# Binder mutations against a Steroidobacter cytochrome P460 domain-containing protein

The target was a cytochrome P460 domain-containing protein from Steroidobacter.

Target sequence: MLLGQSASSEGTPAAAAPTTDRVGFPKDYRTRFKVLGVIVKEQALRVSTVYGNEQAATVTSRDHLPFPEGSIILVEFSDALRDANNQVVRDANGALQRGEVDHIDVMKRGKGFGETYGENRSGEWEFTGYRLDGSYTTPPEKSAQCAACHRTAGPENDFVFRMRAAPARM

Starting minibinder: QYKVRSNSDELLDFLLTNEAPSPSEEDVDRMASLVKGDVAVYLTNDEGDSFRFELPPDDPDLRSNLRELYNSYKEGDALVV

In silico complex, binder last:
Amino acid sequence: MLLGQSASSEGTPAAAAPTTDRVGFPKDYRTRFKVLGVIVKEQALRVSTVYGNEQAATVTSRDHLPFPEGSIILVEFSDALRDANNQVVRDANGALQRGEVDHIDVMKRGKGFGETYGENRSGEWEFTGYRLDGSYTTPPEKSAQCAACHRTAGPENDFVFRMRAAPARM
Amino acid sequence: QYKVRSNSDELLDFLLTNEAPSPSEEDVDRMASLVKGDVAVYLTNDEGDSFRFELPPDDPDLRSNLRELYNSYKEGDALVV
Repeated sequence: MLLGQSASSEGTPAAAAPTTDRVGFPKDYRTRFKVLGVIVKEQALRVSTVYGNEQAATVTSRDHLPFPEGSIILVEFSDALRDANNQVVRDANGALQRGEVDHIDVMKRGKGFGETYGENRSGEWEFTGYRLDGSYTTPPEKSAQCAACHRTAGPENDFVFRMRAAPARM
Repeated sequence: QYKVRSNSDELLDFLLTNEAPSPSEEDVDRMASLVKGDVAVYLTNDEGDSFRFELPPDDPDLRSNLRELYNSYKEGDALVV
């Protein structure tokens, strides 16, 4: 989550969320999807790689929003690559390189999606998180906070976050 | 405004000096002509995080990626999730 709007959900009733996974594990995403961007988190020593399917890839500027129905966007969260001496490895341009994947977060746009989130709904997106073996980090029934957080990105961004040159304030 | 870096001095100069808010077809033609090897451009925000554009010259999406780069730089706003 880019702006870190965390609500503590520990000890609260389960928030409304889908009961089935309509997103689906994105098998072979590294070869099937286009890289839409790579975010290098210098101080955190992490690299996030954004992938999108063919539909999502048609959006190359804000003027192309909203994303088409069927769009799948995922973020691959990786640590920075390190060598045998535990030192970060940089490319020829001095940038961190992607190391071991921690998990992927996936969102899918579909007709009627998001209706079960209630007040937390962020448009027609549904959310799931996976490890690379396909097991869940965030199953659909626990995805309400994903929707709530993405709601703050706003309808003008089709509920997808953007990295700004000057980070947004509260 | 993003701080911009690139291993292509020519593409960097174009981005820094072209004033159009969105690129014309001629602008995209010019940028594509400047990608002669594997080029990367980095847009860095005030927190030191960078959005990396990789621009290999034989990429069938090169023109689309150059439009996205240009628009992200001029808008000060790049797509993440």

All structures and binding effects here were computed, and confirming them would take experiments.

## Step 1: Glutamate 75 to proline

Mutating binder glutamate 75 to proline made the modelled interface deteriorate sharply. Glu75, in the third helix, had rested against target Arg62, whereas the variant could not be placed reliably on the target. Proline lacks a backbone amide hydrogen, so it may have distorted the helix.

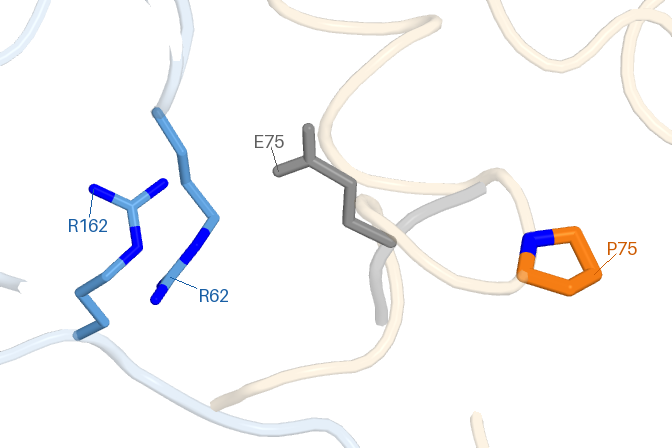
Glutamate 75 (gray) to proline (orange), overlaid on the earlier pose, with target Arg62 and Arg162 (blue). Dashes in these pictures mark polar contacts in a single prediction; the text follows the consensus of the predictions, so the two can differ.

## Step 2: Aspartate 49 to methionine

With aspartate 49 changed to methionine, the binder ranked worse. This third-strand position left target Lys41 for Ile39 and Met163, while binder Glu47 lost target Pro167 and binder Val81 lost target Val50. Accommodating the long side chain may have disturbed packing elsewhere.

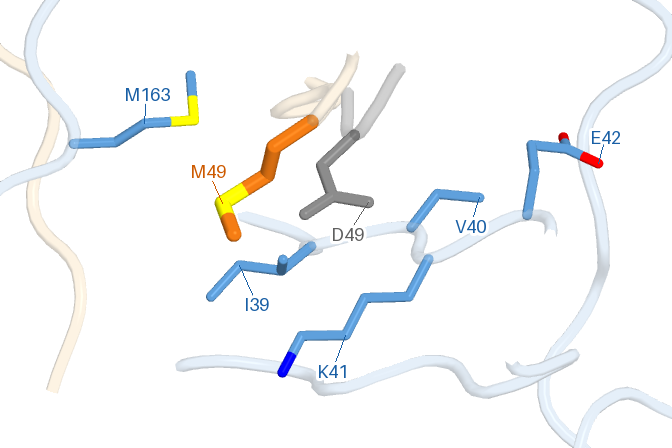
Aspartate 49 to methionine, with target Ile39, Lys41 and Met163.

## Step 3: Glutamate 75 to aspartate

Shortening binder glutamate 75 to aspartate left the ranking about the same. The contact with target Arg62 disappeared, and nothing steady replaced it. That contact therefore seemed dispensable, pointing to backbone disruption as the trouble with proline.

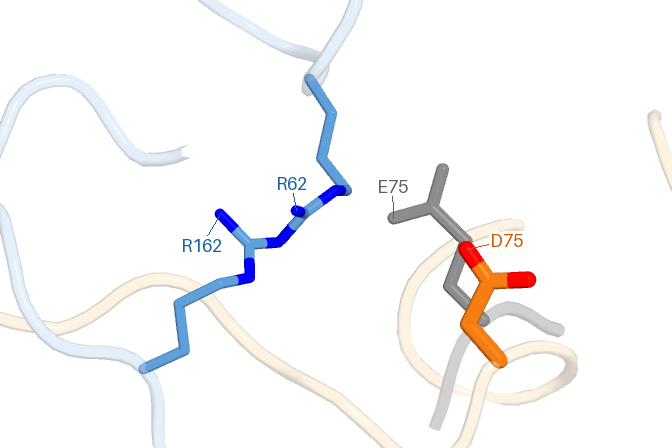
Glutamate 75 to aspartate, with target Arg62 and Arg162.

## Step 4: Glutamate 47 to methionine, glycine 48 to histidine, leucine 79 to glutamate

Together, glutamate 47 to methionine, glycine 48 to histidine and leucine 79 to glutamate were computed to be highly unfavorable. No dependable binding arrangement emerged. Previously, binder Glu47 had touched target Pro167, Gly48 had grazed target Val40 and Glu42, and Leu79 had leaned on target Phe67 and Val160. A charge on that hydrophobic patch or crowding at position 48 could have been responsible.

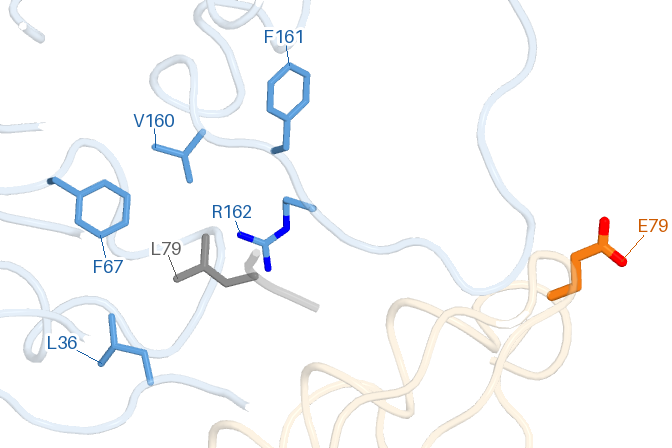
Leucine 79 to glutamate, overlaid on the earlier pose, with target Leu36, Phe67 and Val160.

## Step 5: Glycine 48 to valine

The binder ranked far worse with glycine 48 mutated to valine. Glycine had only skimmed target Val40 and Glu42, yet its replacement left the binder's placement uncertain. The third strand may have needed glycine's small size or backbone freedom here, which would also fit step 4.

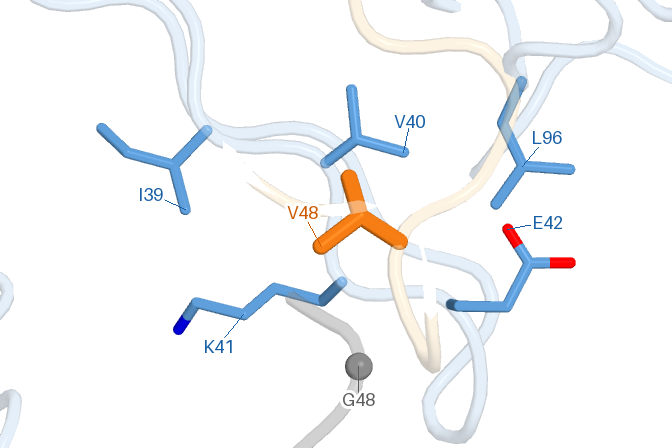
Glycine 48 to valine, overlaid on the earlier pose, with target Val40 and Glu42.

## Step 6: Aspartate 49 to valine

Changing binder aspartate 49 to valine was computed to be roughly neutral. Valine stayed against target Lys41 and added Met163, and contacts appeared elsewhere, including binder Phe51 with target Leu36. The negative charge thus looked unnecessary, and methionine had perhaps suffered from its length or from leaving Lys41.

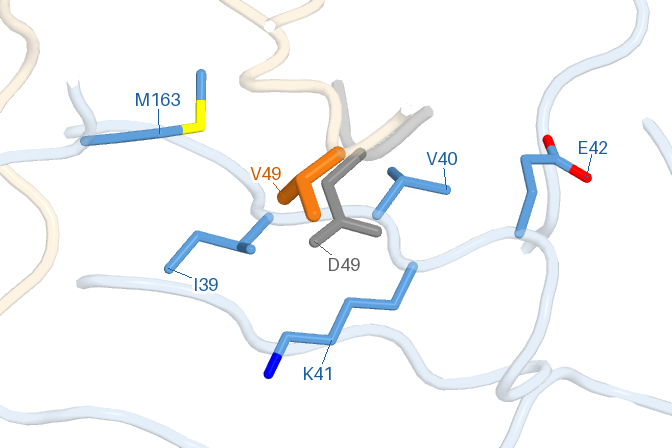
Aspartate 49 to valine, with target Lys41 and Met163.

## Step 7: Glutamate 68 to aspartate

The modelled interaction held steady when binder glutamate 68 became aspartate. This third-helix residue still touched target Thr60 and gained a salt bridge to target Lys34, while binder Glu47 lost target Pro167. Pairing charges means stripping water from them, which may have offset any benefit.

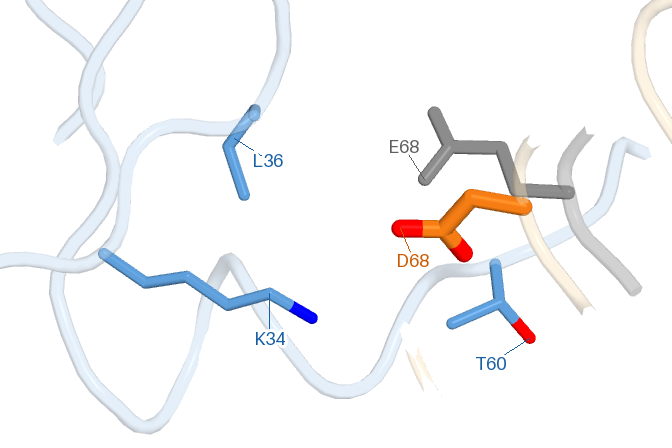
Glutamate 68 to aspartate, with target Lys34 and Thr60.

## Step 8: Leucine 79 to isoleucine

Leucine 79 to isoleucine, in the binder's fourth strand, made little difference to the ranking. The side chain traded target Phe67 and Val160 for Arg162. Binder Arg52 also lost its hydrogen bond to target Leu96, and binder Val81 parted from target Val50. A similarly sized hydrophobe was apparently tolerated. The starting sequence remained the working design.

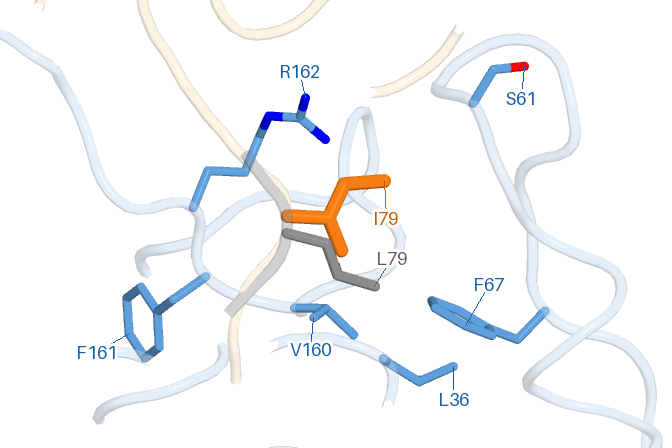
Leucine 79 to isoleucine, with target Phe67, Val160 and Arg162.

## Step 9: Tyrosine 2 to phenylalanine

Mutating binder tyrosine 2 to phenylalanine improved the modelled interface. This loop residue gave up its hydrogen bond to the backbone of target Met163, but its ring stayed against Met163, Arg164 and Ala165. Elsewhere, binder Phe51 reached target Leu36, and binder Glu75 hydrogen-bonded to the backbone of target Arg62. The ring probably mattered more than the hydroxyl, which can be costly to bury. Phe2 joined the working design.

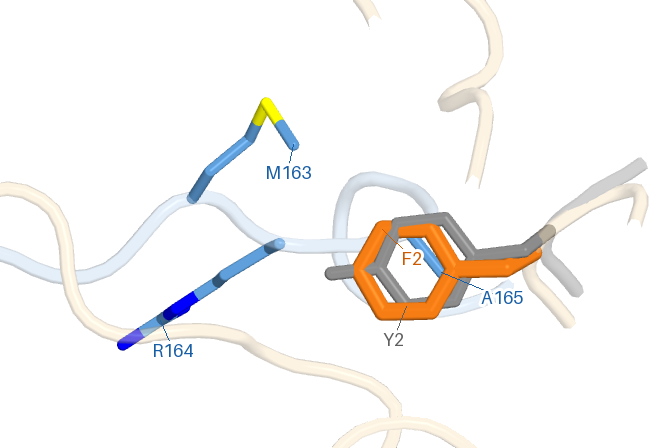
Tyrosine 2 to phenylalanine, with target Met163, Arg164 and Ala165.

## Step 10: Phenylalanine 51 to valine

When binder phenylalanine 51 became valine, the modelled interaction got stronger. The ring had covered target Leu36, Gly37, Ile39 and Met163, whereas valine touched only Met163. Among other shifts, binder Glu75 gained a hydrogen bond to target Ser61, and binder Val81 exchanged target Met107 for Val160. Valine favors strand geometry, and its smaller bulk may have let the binder settle better. The mutation was kept.

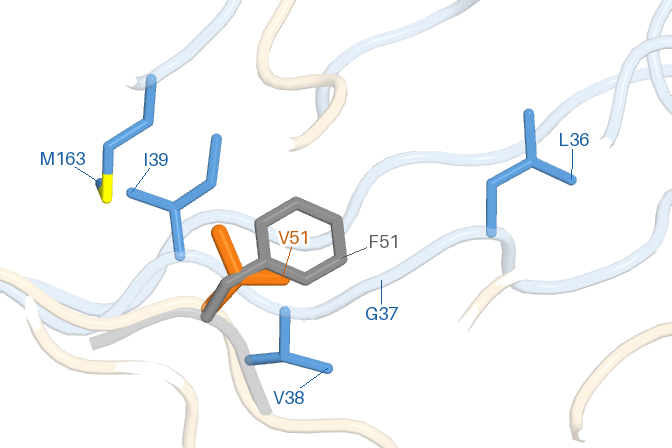
Phenylalanine 51 to valine, with target Leu36, Gly37, Ile39 and Met163.

## Step 11: Asparagine 7 to histidine, aspartate 46 to arginine, leucine 79 to phenylalanine

With asparagine 7 to histidine, aspartate 46 to arginine and leucine 79 to phenylalanine combined, the modelled interface deteriorated greatly. Binder His7 gained a hydrogen bond to target Asn93, but position 46 lost its backbone hydrogen bond with target Ala165. Binder Phe79 met target Phe67 instead of Leu36 and Val160, and the third helix lost contacts with target Thr60 and Ser61. The larger ring might have displaced that helix, although no mutation could be blamed individually.

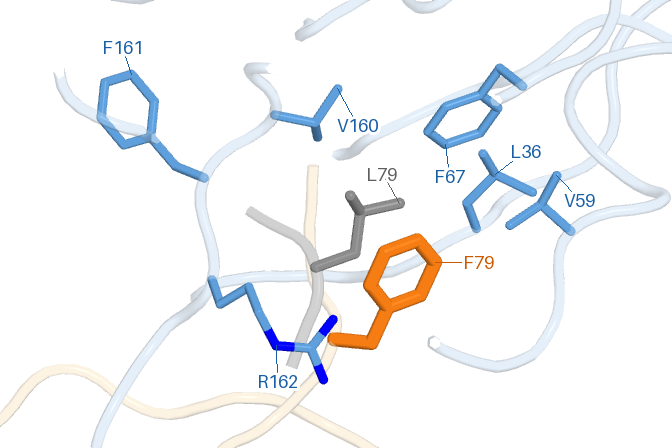
Leucine 79 to phenylalanine, with target Leu36, Phe67 and Val160.

## Step 12: Aspartate 46 to glutamate, serine 50 to alanine, aspartate 77 to serine

A binder carrying aspartate 46 to glutamate, serine 50 to alanine and aspartate 77 to serine ranked worse and was set aside. Positions 46 and 50 kept their backbone hydrogen bonds with target Ala165 and Val40, respectively. Binder Asp77 had formed salt bridges with target Arg62, Arg162 and Arg164, whereas serine only touched and hydrogen-bonded to Arg162. Removing the charge beside these arginines was a plausible cause, though it was never tested alone.

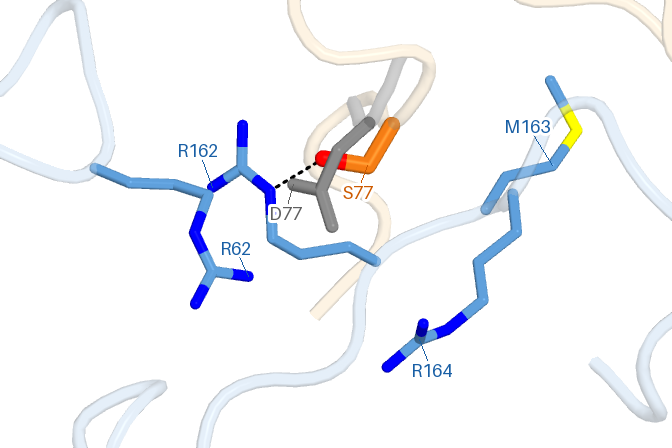
Aspartate 77 to serine, with target Arg62, Arg162 and Arg164.

## Step 13: Glutamate 54 to aspartate

Glutamate 54 to aspartate, in the binder's third strand, was computed to be favorable and entered the working design. Both side chains merely brushed target Val38. Binder Arg52 gained a contact with target Ala95, but the contacts offered no clear explanation.

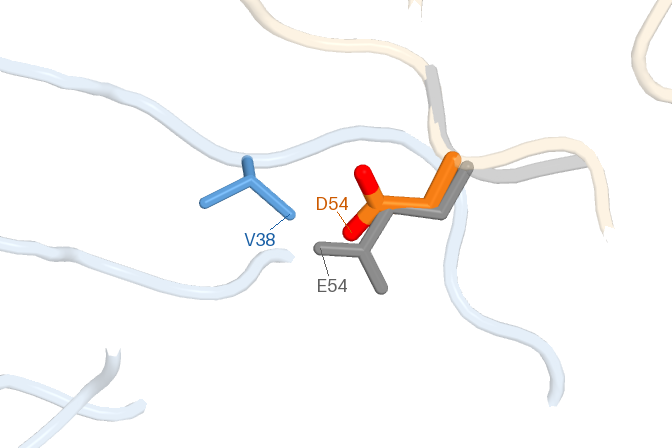
Glutamate 54 to aspartate, with target Val38.

## Step 14: Glutamate 19 to arginine, glutamate 68 to arginine, valine 80 to isoleucine

Combining glutamate 19 to arginine, glutamate 68 to arginine and valine 80 to isoleucine strengthened the modelled interaction. Binder position 19 had no lasting target contact in either form. Arg68 stayed against target Leu36 and Thr60 and added hydrogen bonds to the backbone of Ala57 and Val59, as suits a long hydrogen-bond donor. Binder Ile80 retained valine's partners, and binder Glu75 gained a salt bridge to target Arg162. Individual contributions could not be separated, and all three mutations were carried forward.

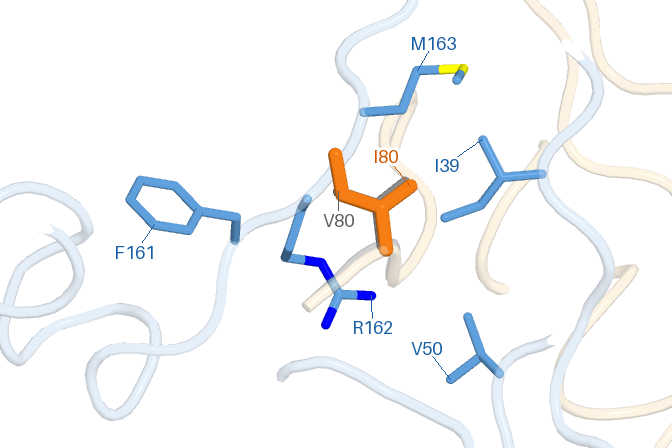
Valine 80 to isoleucine, with target Ile39, Phe161, Arg162 and Met163.

## Step 15: Arginine 52 to glutamate

Switching binder arginine 52 to glutamate left the modelled interface about as good as before. The backbone hydrogen bond with target Val38 survived, but packing against Val38 and Ala95 and the hydrogen bond to Leu96 vanished, and the new negative charge sat near target Asp91. New contacts between binder Tyr42 and target Asn93 may have compensated. The working design kept arginine.

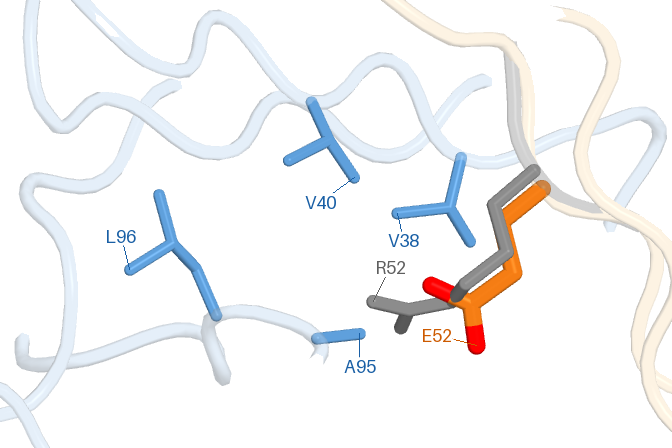
Arginine 52 to glutamate, with target Val38, Ala95 and Leu96.

## The resulting design and what the predictions favored

The best design came from step 14 and ranked far better than the start. It carried Phe2, Arg19, Val51, Asp54, Arg68 and Ile80.

Final sequence: QFKVRSNSDELLDFLLTNRAPSPSEEDVDRMASLVKGDVAVYLTNDEGDSVRFDLPPDDPDLRSNLRRLYNSYKEGDALIV

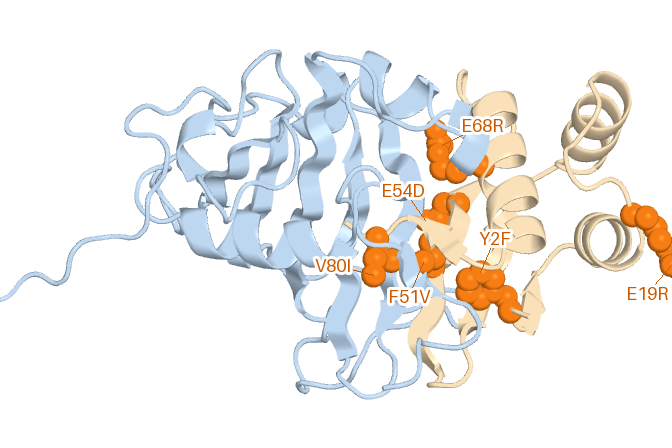
The final complex, with the target pale blue, the binder pale orange and side chains that differ from the start as orange spheres.

The predictions favored backbone pairing along two target segments. Binder Ser50 and Arg52 paired with target Val40 and Val38, while binder Asp46, Gly76, Ala78, Ile80 and Val81 bonded along target Phe161 to Ala165.

Around target Met163, they preferred phenylalanine over tyrosine at binder position 2 and compact valine over phenylalanine at 51. Aspartate was preferred at 54, for unclear reasons. The best design also had aliphatic side chains at 79 to 81 against hydrophobic target residues, an acid at 77 facing the target's arginines, and arginine at 68 reaching the target backbone. Support for these came from contacts and combined mutations, so it was less direct.

The changes to avoid were proline at helical position 75, added bulk at Gly48 and methionine at 49. Combinations that put a charge or an aromatic ring at 79, or removed the charge at 77, were also computed to be unfavorable.